A single tryptophan, broad and flat, stands out on the surface where this binder docks. Its target is an addiction module antidote protein from Alphaproteobacteria, and the tryptophan shares its neighborhood with an acidic glutamate, while a greasy helix near the start of the chain and a proline-rich loop complete the site. The binder is a minibinder of 80 residues. Every structure and every binding effect described here is a computer prediction, and none has been measured.

Target sequence: MQSSELIHQLTDQPLVRDLSVEAAQAVLALRYCILCRRGERDPMPELERRWGNILAARRYRLVVEAIGHMWPEPFAVAPPCCPRVSFDEALLAAIVGAASRRDRVHFDWLTAEMLGSDAREMLFVALENFIRARAPRRV
Starting binder sequence: MKYVKISVTASDDDEEIEIEVIIKSDEEIIALAIALSKVLREYVGSKSLIARALRRILKQLKYILLNSEEGRRIYYERRR

The two are predicted to dock like this:
């Protein structure tokens, strides 16, 4: 392996626009939810608009709450307008992707050093419920 | 020779820890991620300053490994 390939990636923070649409939406929605919490605002109307689906919005909020209860330290988000993701936001993008593929092994790889077995199961199920709710209902 | 510096800080009410790691090769990235993973798996849920700092380092390393098929494959094989 060339000595600089991975090192170059350490110096280049990813852009929100380079994420999949699914991952970018999840990252931006988290930034919004944290702003709403700080401002004592209800995030649900905007979450519903983002996915066109109140069930998806409700399930996403449960994902946010699960992270807030289980993460060993505060989950760091970038400012709402920041074009780049934080490393925590990149992790959210990755676990959304893993759950979308039903790839529990990859999800565990991403989270095993931070979450115990029960917490990983709870978060993975919450993510699957959100992803399933995003799919067209009743079809 | 190129290198990358990772600097992380963890703090609580009375204490702050700063750790700086200098990485000079892709092999060091993989080796460090594996070593940190093995150590941190024994301290899941710990809120100690050292555990928090080490998790922050590992998080950055694993993000990089996510973007490399070969790095991810090697990490999986050695971690298991």
């Amino acid at each position: 392996m060339q000595s600089s390939e991975l090192i170059h990636q350490l110096t280049d923070q990813p852009l929100v626009r380079d994420l999949s649409v699914e991952a970018a939406q999840a990252v931006l929605a988290l930034r919004y939810c944290i702003l709403c919490r700080r401002g004592e605002r209800d995030p649900m109307p905007e979450l519903e608009r983002r996915w066109g689906n109140i069930l998806a919005a409700r399930r996403y909020r449960l994902v946010v709450e699960a992270i807030g209860h289980m993460w060993p330290e505060p989950f760091a988000v970038a400012p709402p307008c920041c074009p780049r993701v934080s490393f925590d936001e990149a992790l959210l993008a990755a676990i959304v992707g893993a759950a979308s593929r039903r790839d529990r092994v990859h999800f565990d790889w991403l989270t095993a050093e931070m979450l115990g077995s029960d917490a990983r199961e709870m978060l993975f199920v919450a993510l699957e419920n959100f992803i399933r709710a995003r799919a067209p209902r009743r079809v | 020779m190129k290198y990358v510096k990772i600097s992380v800080t963890a703090s609580d009410d009375d204490e702050e820890i700063e750790i700086e790691v200098i990485i000079k090769s892709d092999e060091e990235i993989i080796a460090l991620a594996i070593a940190l993973s093995k150590v941190l798996r024994e301290y899941v849920g710990s809120k100690s300053l050292i555990a928090r700092a080490l998790r922050r380092i590992l998080k950055q390393l694993k993000y990089i490994l996510l973007n490399s098929e070969e790095g991810r494959r090697i990490y999986y094989e050695r971690r298991r």

The tryptophan is the target's Trp109, and the glutamate is Glu113. In the starting model, the binder's second helix runs across much of the site. Its Lys62 reaches both of those residues, its Ile64 sits against the target's Leu6, Gln9 and Leu10, and its Tyr63 meets Phe87. The binder's first helix adds Asp26 and Ile29 against the target's N-terminal helix. Each candidate below alters the working design, meaning the best one so far, and replaces it only if it ranks higher.

The first candidate carries Arg55Glu, in the binder's second helix. It is a poorer predicted binder, so the starting design remains the working design. Arg55 lies against the target's Pro72, in a loop that also holds the acidic Glu73. The model can't place the Glu55 version reliably, so its contacts can't be read. A likely reason is charge: a negative side chain now faces a partly negative stretch of target.

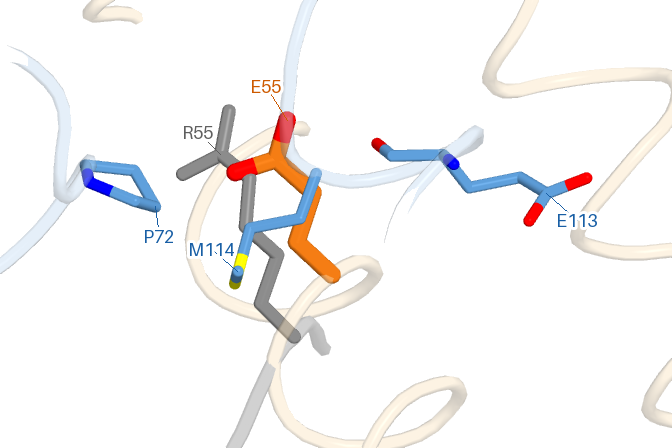
Arg55Glu beside the target's Pro72, Glu113 and Met114, with the old side chain gray, the new one orange and the target blue. Each close-up shows one of several predicted models, with close polar atoms joined by dashes; the description keeps to bonds found in a majority of the models.

The next candidate combines four changes: Ile29Leu in helix 1, Val44Ile in a loop, Lys62Asp in helix 2 and Glu70Ser in helix 3. Predicted affinity is lower, and the working design stands. Before the changes, Ile29 nestles among the target's Leu6, Ile7 and Leu10, Val44 covers Leu115, and Glu70 only grazes Met1. Lys62 does the most: it hydrogen-bonds to the backbone of Trp109, lies against its ring and forms a salt bridge with Glu113. Aspartate would probably repel Glu113, but with four changes at once and no dependable pose, the blame can't be assigned.

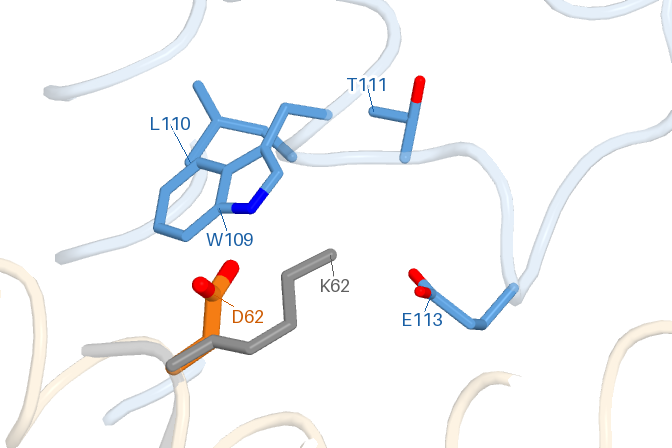
Lys62Asp, with the variant laid onto the earlier design's pose, near the target's Trp109, Leu110, Thr111 and Glu113.

Tyr3Arg, in a loop close to the binder's N-terminus, makes up the next candidate. It ranks higher and becomes the working design. The contacts don't explain why. Tyr3 has only a glancing touch on the target's Ile7, Arg3 has no lasting contact at all, and elsewhere the binder's Arg72 even loses its place against Trp109.

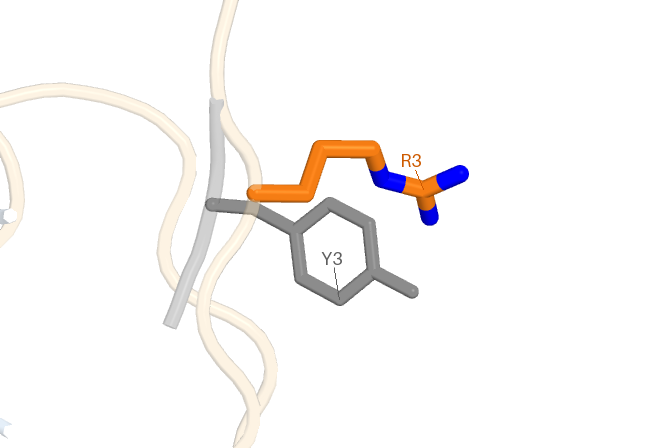
Tyr3Arg, where no target residue is close enough to be drawn.

Val44Arg comes next, in the loop after helix 1. The change is predicted to weaken binding, and the working design is kept. Val44 rests against the target's Glu113 and Leu115. Arg44 gains a hydrogen bond to the backbone of Ala112, but it gives up that packing and comes near the target's Arg120. Repulsion between the two positive charges probably outweighs the new bond.

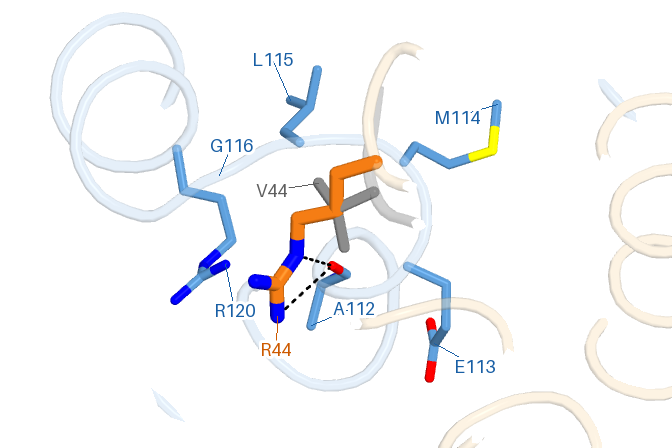
Val44Arg near the target's Ala112, Glu113, Met114, Leu115, Gly116 and Arg120.

Another group of four follows: Gly45Phe in the loop, Leu58Val and Leu66Ile in helix 2, and Arg72Ile in helix 3. This candidate is a far poorer predicted binder and is set aside. In the working design, Leu58 covers the target's Glu113 and Leu66 covers Trp109, while Gly45 lightly meets Pro72 and Met114, and Arg72 brushes His106. No trustworthy pose comes back for the variant. Phenylalanine is far bulkier than glycine and may not fit, but the group doesn't show which change does the harm.

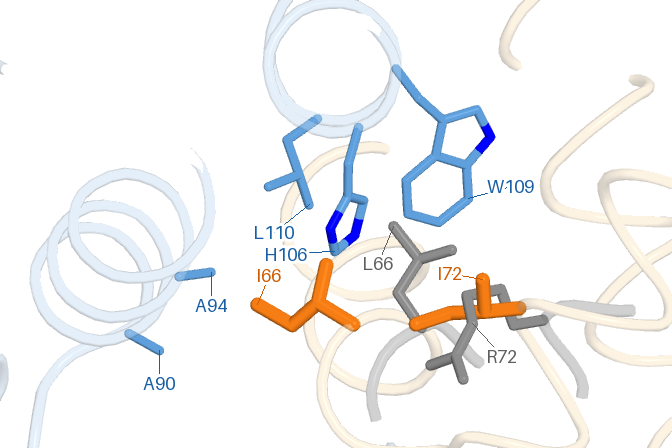
Leu66Ile and Arg72Ile near the target's Ala90, Ala94, His106, Trp109 and Leu110.

Ile64Tyr, in the middle of helix 2, is tried alone. The modelled interaction gets much weaker, so isoleucine stays. Ile64 fills a greasy spot formed by the target's Leu6, Gln9 and Leu10, and the model finds no settled arrangement for Tyr64. Size is the probable problem, since tyrosine is larger and brings a polar hydroxyl to a mostly greasy place.

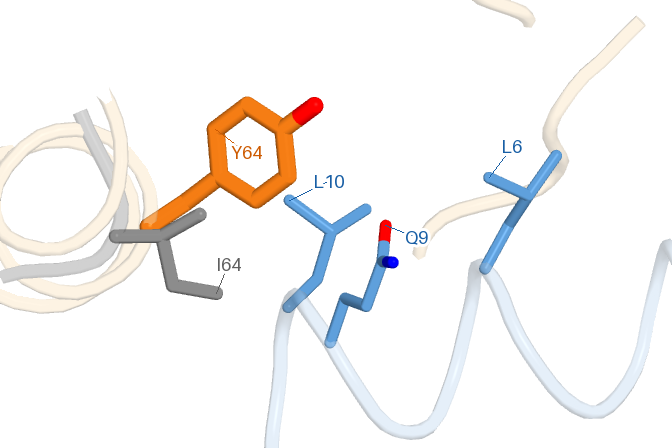
Ile64Tyr against the target's Leu6, Gln9 and Leu10.

Arg52Trp alters the start of helix 2. Predicted affinity is much lower, and Arg52 is retained. The arginine lies along the target's Glu73, whereas the position of Trp52 is too uncertain to interpret. Perhaps a bulky, rigid ring can't follow this surface as a flexible chain does.

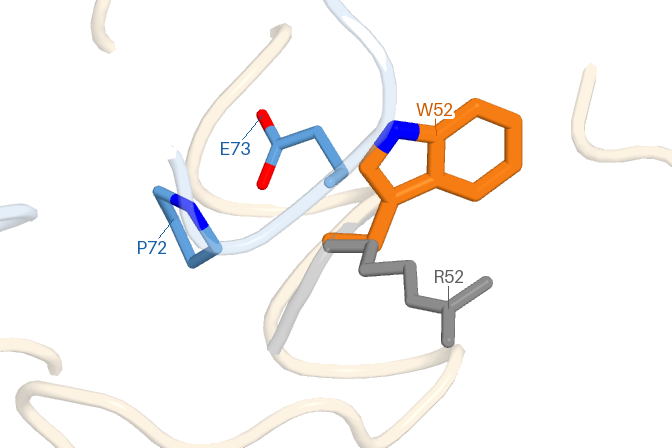
Arg52Trp near the target's Pro72 and Glu73.

Leu58Ile looks mild, since both side chains are greasy and equal in size. Even so, the candidate ranks far lower, and leucine is kept. Leu58 packs against the target's Glu113 from helix 2, and with isoleucine the model loses confidence in the whole arrangement. The two differ only in where they branch, so shape may matter here, though one contact hardly accounts for so large a drop.

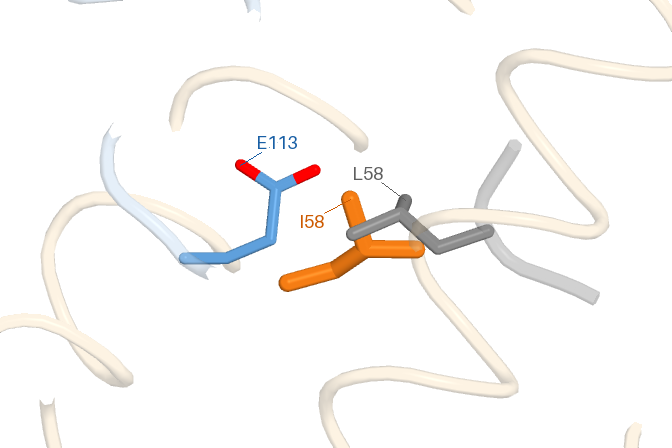
Leu58Ile beside the target's Glu113.

A mixed candidate brings Arg3Tyr, Ser46Asn, Ser48Ala and Arg52Lys. It is predicted to weaken binding greatly, and the working design is unchanged. Arg3 and Ser48 have no steady target contact, Ser46 just reaches Pro72, and Arg52 lies on Glu73. The variant's pose is unreliable. Returning position 3 to tyrosine undoes a change that helped by itself, so it may account for part of the loss. Lysine at 52 keeps the positive charge, and its own effect stays hidden in the group.

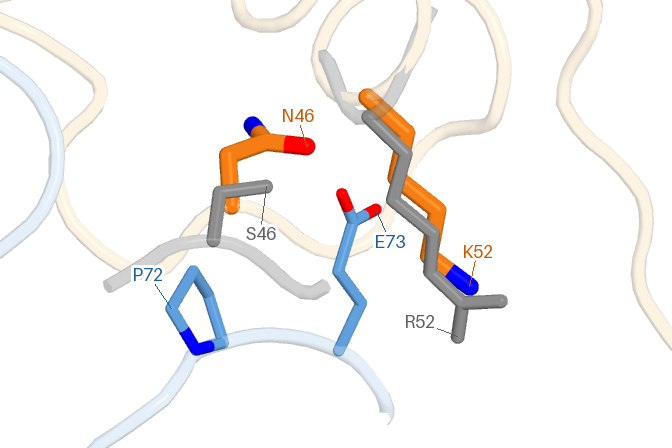
Arg52Lys and Ser46Asn near the target's Pro72 and Glu73.

Lys2Ile, Ile29Leu, Lys62Tyr and Arg79Trp are then combined. The result is a far poorer predicted binder, and none of the four is carried forward. Lys2 has a light touch on the target's Ile7 and His8, and Ile29 sits among Leu6, Ile7 and Leu10. Lys62 holds Trp109, Leu110 and Glu113, while Arg79, in helix 3, forms a second salt bridge with Glu113. No clear pose emerges afterwards. Losing both positive partners of Glu113 at once is a plausible cause, but the changes aren't separated.

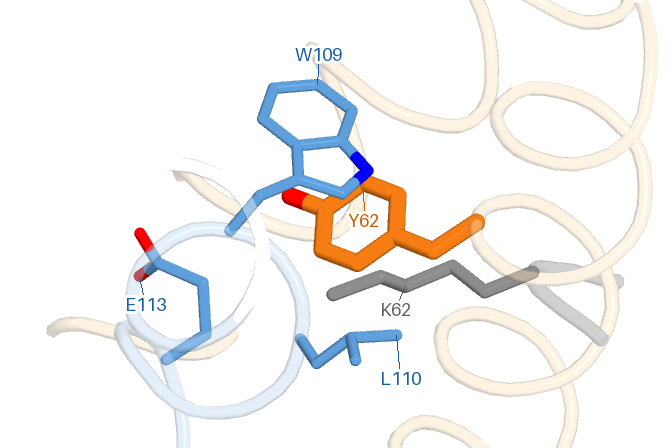
Lys62Tyr near the target's Trp109, Leu110 and Glu113.

Position 52 returns with Arg52His. Once more the candidate ranks far lower, and arginine stays. The packing on the target's Glu73 can't be traced in the variant, whose placement is doubtful. As with tryptophan, a stiff ring replaces a long, flexible chain, which may be what this spot tolerates poorly.

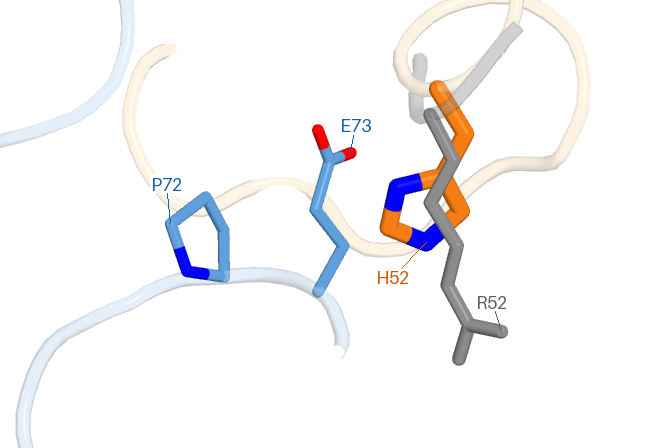
Arg52His near the target's Pro72 and Glu73.

Lys62Asn tests the central lysine by itself. Predicted affinity is lower, and Lys62 remains. It hydrogen-bonds to the backbone of the target's Trp109, packs on Trp109 and Leu110, and pairs with Glu113. Asparagine is shorter and carries no charge, so it can't form that salt bridge, which probably explains the loss even though the new pose is unclear.

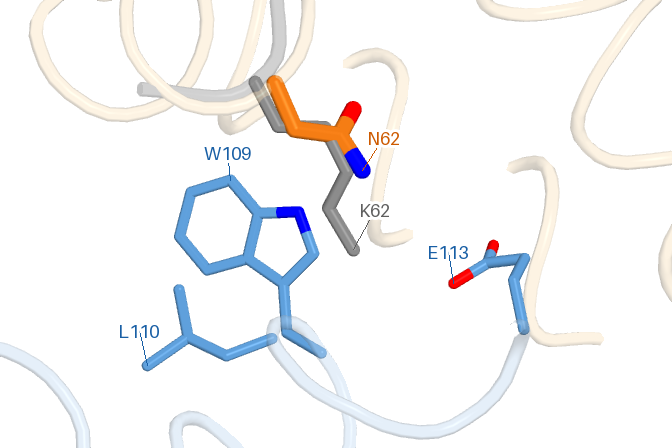
Lys62Asn near the target's Trp109, Leu110 and Glu113.

Asp26Glu, in helix 1, keeps the negative charge and adds length. The modelled interaction gets weaker, and aspartate is kept. Asp26 hydrogen-bonds to the backbone of the target's Leu6 and Ile7 and also packs on Leu6. No firm pose shows what Glu26 does instead, but the longer chain may simply not fit so close a contact.

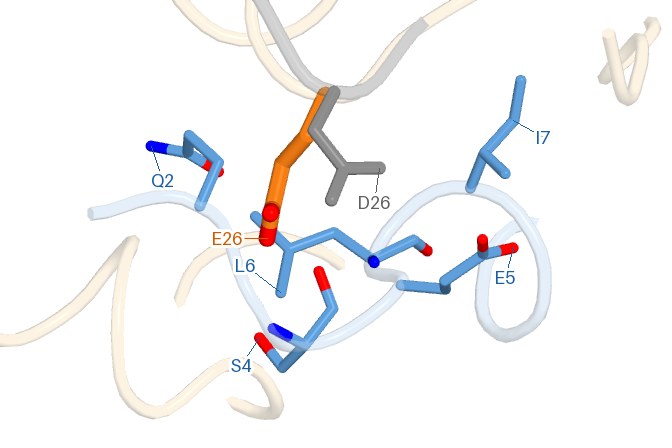
Asp26Glu, with the variant laid onto the earlier design's pose, near the target's Gln2, Ser4, Glu5, Leu6 and Ile7.

Gln60Arg, in helix 2, is a better predicted binder, and it becomes the working design. Gln60 packs on the target's Phe87. Arg60 keeps that contact and adds a hydrogen bond to the backbone of Leu10, so the longer side chain appears to gain reach at no visible cost.

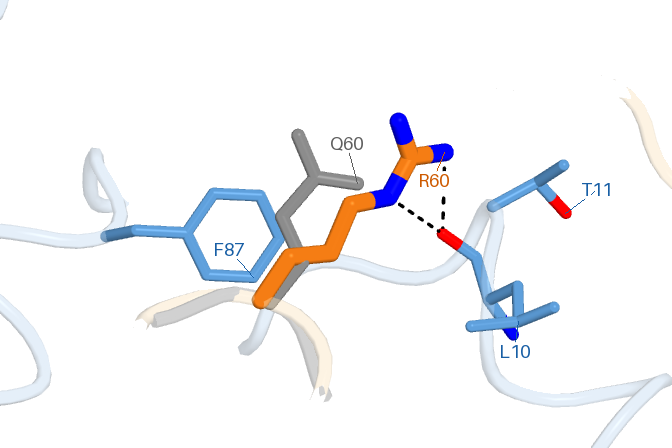
Gln60Arg near the target's Leu10, Thr11 and Phe87.

The next candidate joins Arg41Gln in helix 1, Arg52Gln and Arg56Lys in helix 2, and Arg72Met in helix 3. Together they are predicted to strengthen binding, and all four enter the working design. Gln52 still packs on the target's Glu73, position 41 stays at the fringe near Glu113, and position 56 has no steady contact before or after. The visible gain is Met72, which now lies on Trp109 where Arg72 had no lasting hold. A greasy side chain suits that aromatic ring, but the credit belongs to the group.

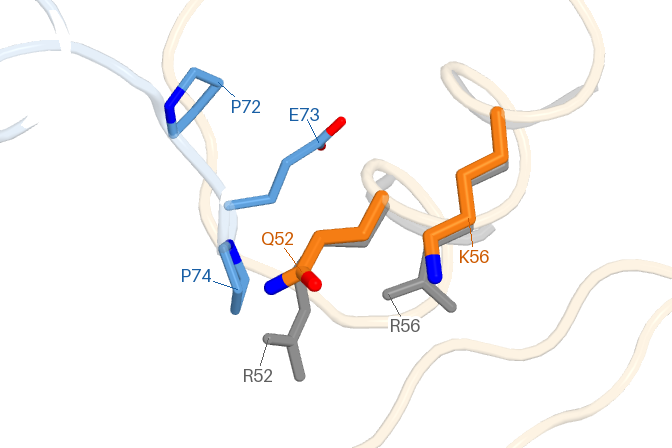
Arg52Gln and Arg56Lys near the target's Pro72, Glu73 and Pro74.

Lys2Val, at the N-terminal loop, is a poorer predicted binder, and lysine stays. Lys2 packs on the target's His8, while Val2 turns to Ile7 and Leu10. Leu65 of the binder also gains Trp109, but Val4 loses Ile7. Val2 may merely take over a place that Val4 already fills, though the contacts don't fully explain the drop.

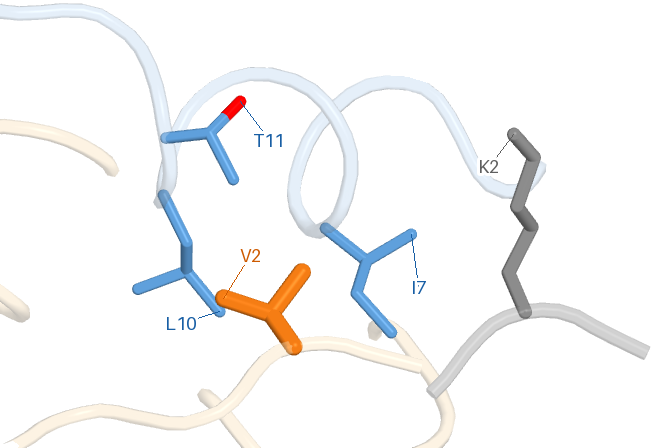
Lys2Val, with the old binder laid onto the new pose, near the target's Ile7, Leu10 and Thr11.

Lys2Arg, Leu40Asn, Val44Thr and Leu65Tyr form another group. This candidate ranks far lower and is dropped. Lys2 rests on the target's His8, Leu40 on Glu113, Val44 on Glu113 and Leu115, and Leu65 hardly meets Leu6. The variant can't be placed with confidence. Asparagine and threonine put polar groups where greasy ones had packed, a possible cause that the group can't confirm.

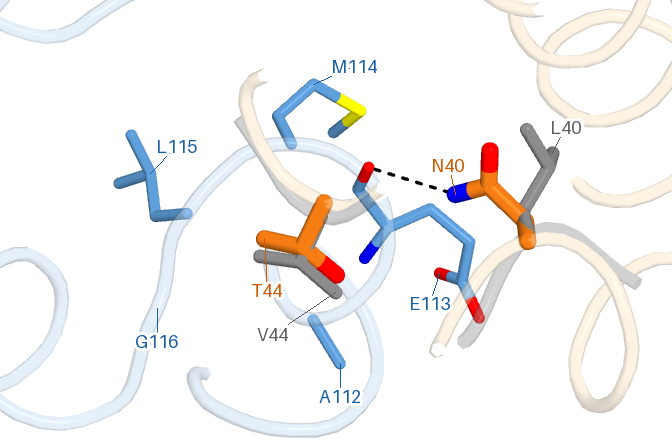
Val44Thr and Leu40Asn near the target's Ala112, Glu113, Met114, Leu115 and Gly116.

Val44Arg is tried again, now in the improved working design. Predicted affinity is much lower, and valine is kept. Arg44 hydrogen-bonds to the backbone of the target's Ala112 and Leu115 and packs on Leu115 and Gly116, yet it again comes close to Arg120. Met72 gains His106, but Gly45 loses a backbone hydrogen bond with Met114, and Lys47 loses Pro72. Like charges in close quarters remain the likeliest reason.

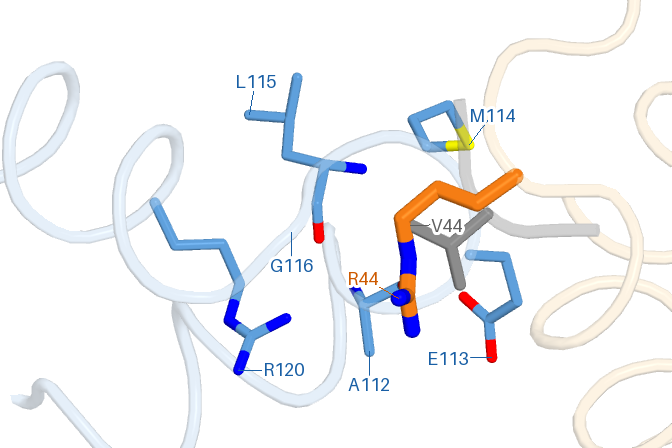
Val44Arg in the later design, near the target's Ala112, Glu113, Met114, Leu115, Gly116 and Arg120.

Arg55Glu also returns in this later setting. It is a far poorer predicted binder, and Arg55 stays. By now the arginine packs on the target's Pro72 and Met114 and forms a salt bridge with Glu73. Glutamate reverses the charge, which would turn that attraction into repulsion, although the variant's pose is too uncertain to show it.

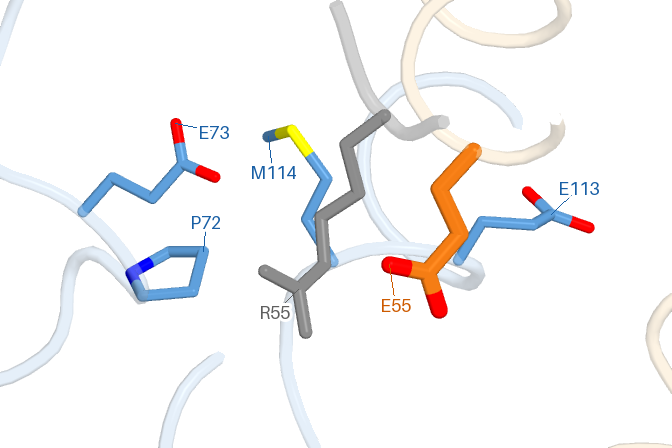
Arg55Glu in the later design, near the target's Pro72, Glu73, Glu113 and Met114.

The best design overall is therefore the one with Tyr3Arg, Gln60Arg, Arg41Gln, Arg52Gln, Arg56Lys and Arg72Met, and it ranks far higher than the start.

Final binder sequence: MKRVKISVTASDDDEEIEIEVIIKSDEEIIALAIALSKVLQEYVGSKSLIAQALRKILKRLKYILLNSEEGMRIYYERRR

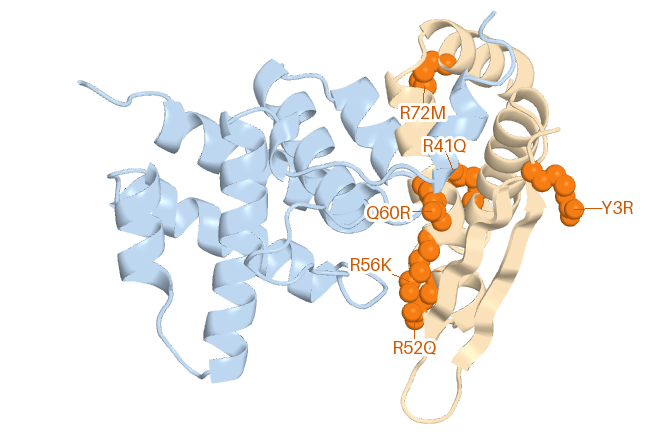
The whole final complex, with the target pale blue, the binder pale orange and the side chains that differ from the start shown as orange spheres.

For this target, the predictions favor a binder that treats the site as several small neighborhoods. Around Trp109 and Glu113, they favor a lysine at 62, which serves both residues, with greasy side chains nearby: leucine at 58 and 66, and probably methionine at 72, though that one arrived in a group. Against the N-terminal helix, they favor a compact isoleucine at 64 and an aspartate at 26, where even one extra carbon costs predicted affinity. Arginine at 60 is favored for reaching the backbone of Leu10 while keeping Phe87.

Beside Pro72 and Glu73, position 55 is best left positive. Position 52 fares badly with tryptophan or histidine, while glutamine is accepted as part of a winning group, so flexibility may matter more there than charge. At 44, a small greasy valine is favored, and an arginine near the target's Arg120 is best avoided. Lysine at 2 outranks valine, and arginine at 3 outranks tyrosine, for reasons the contacts leave open.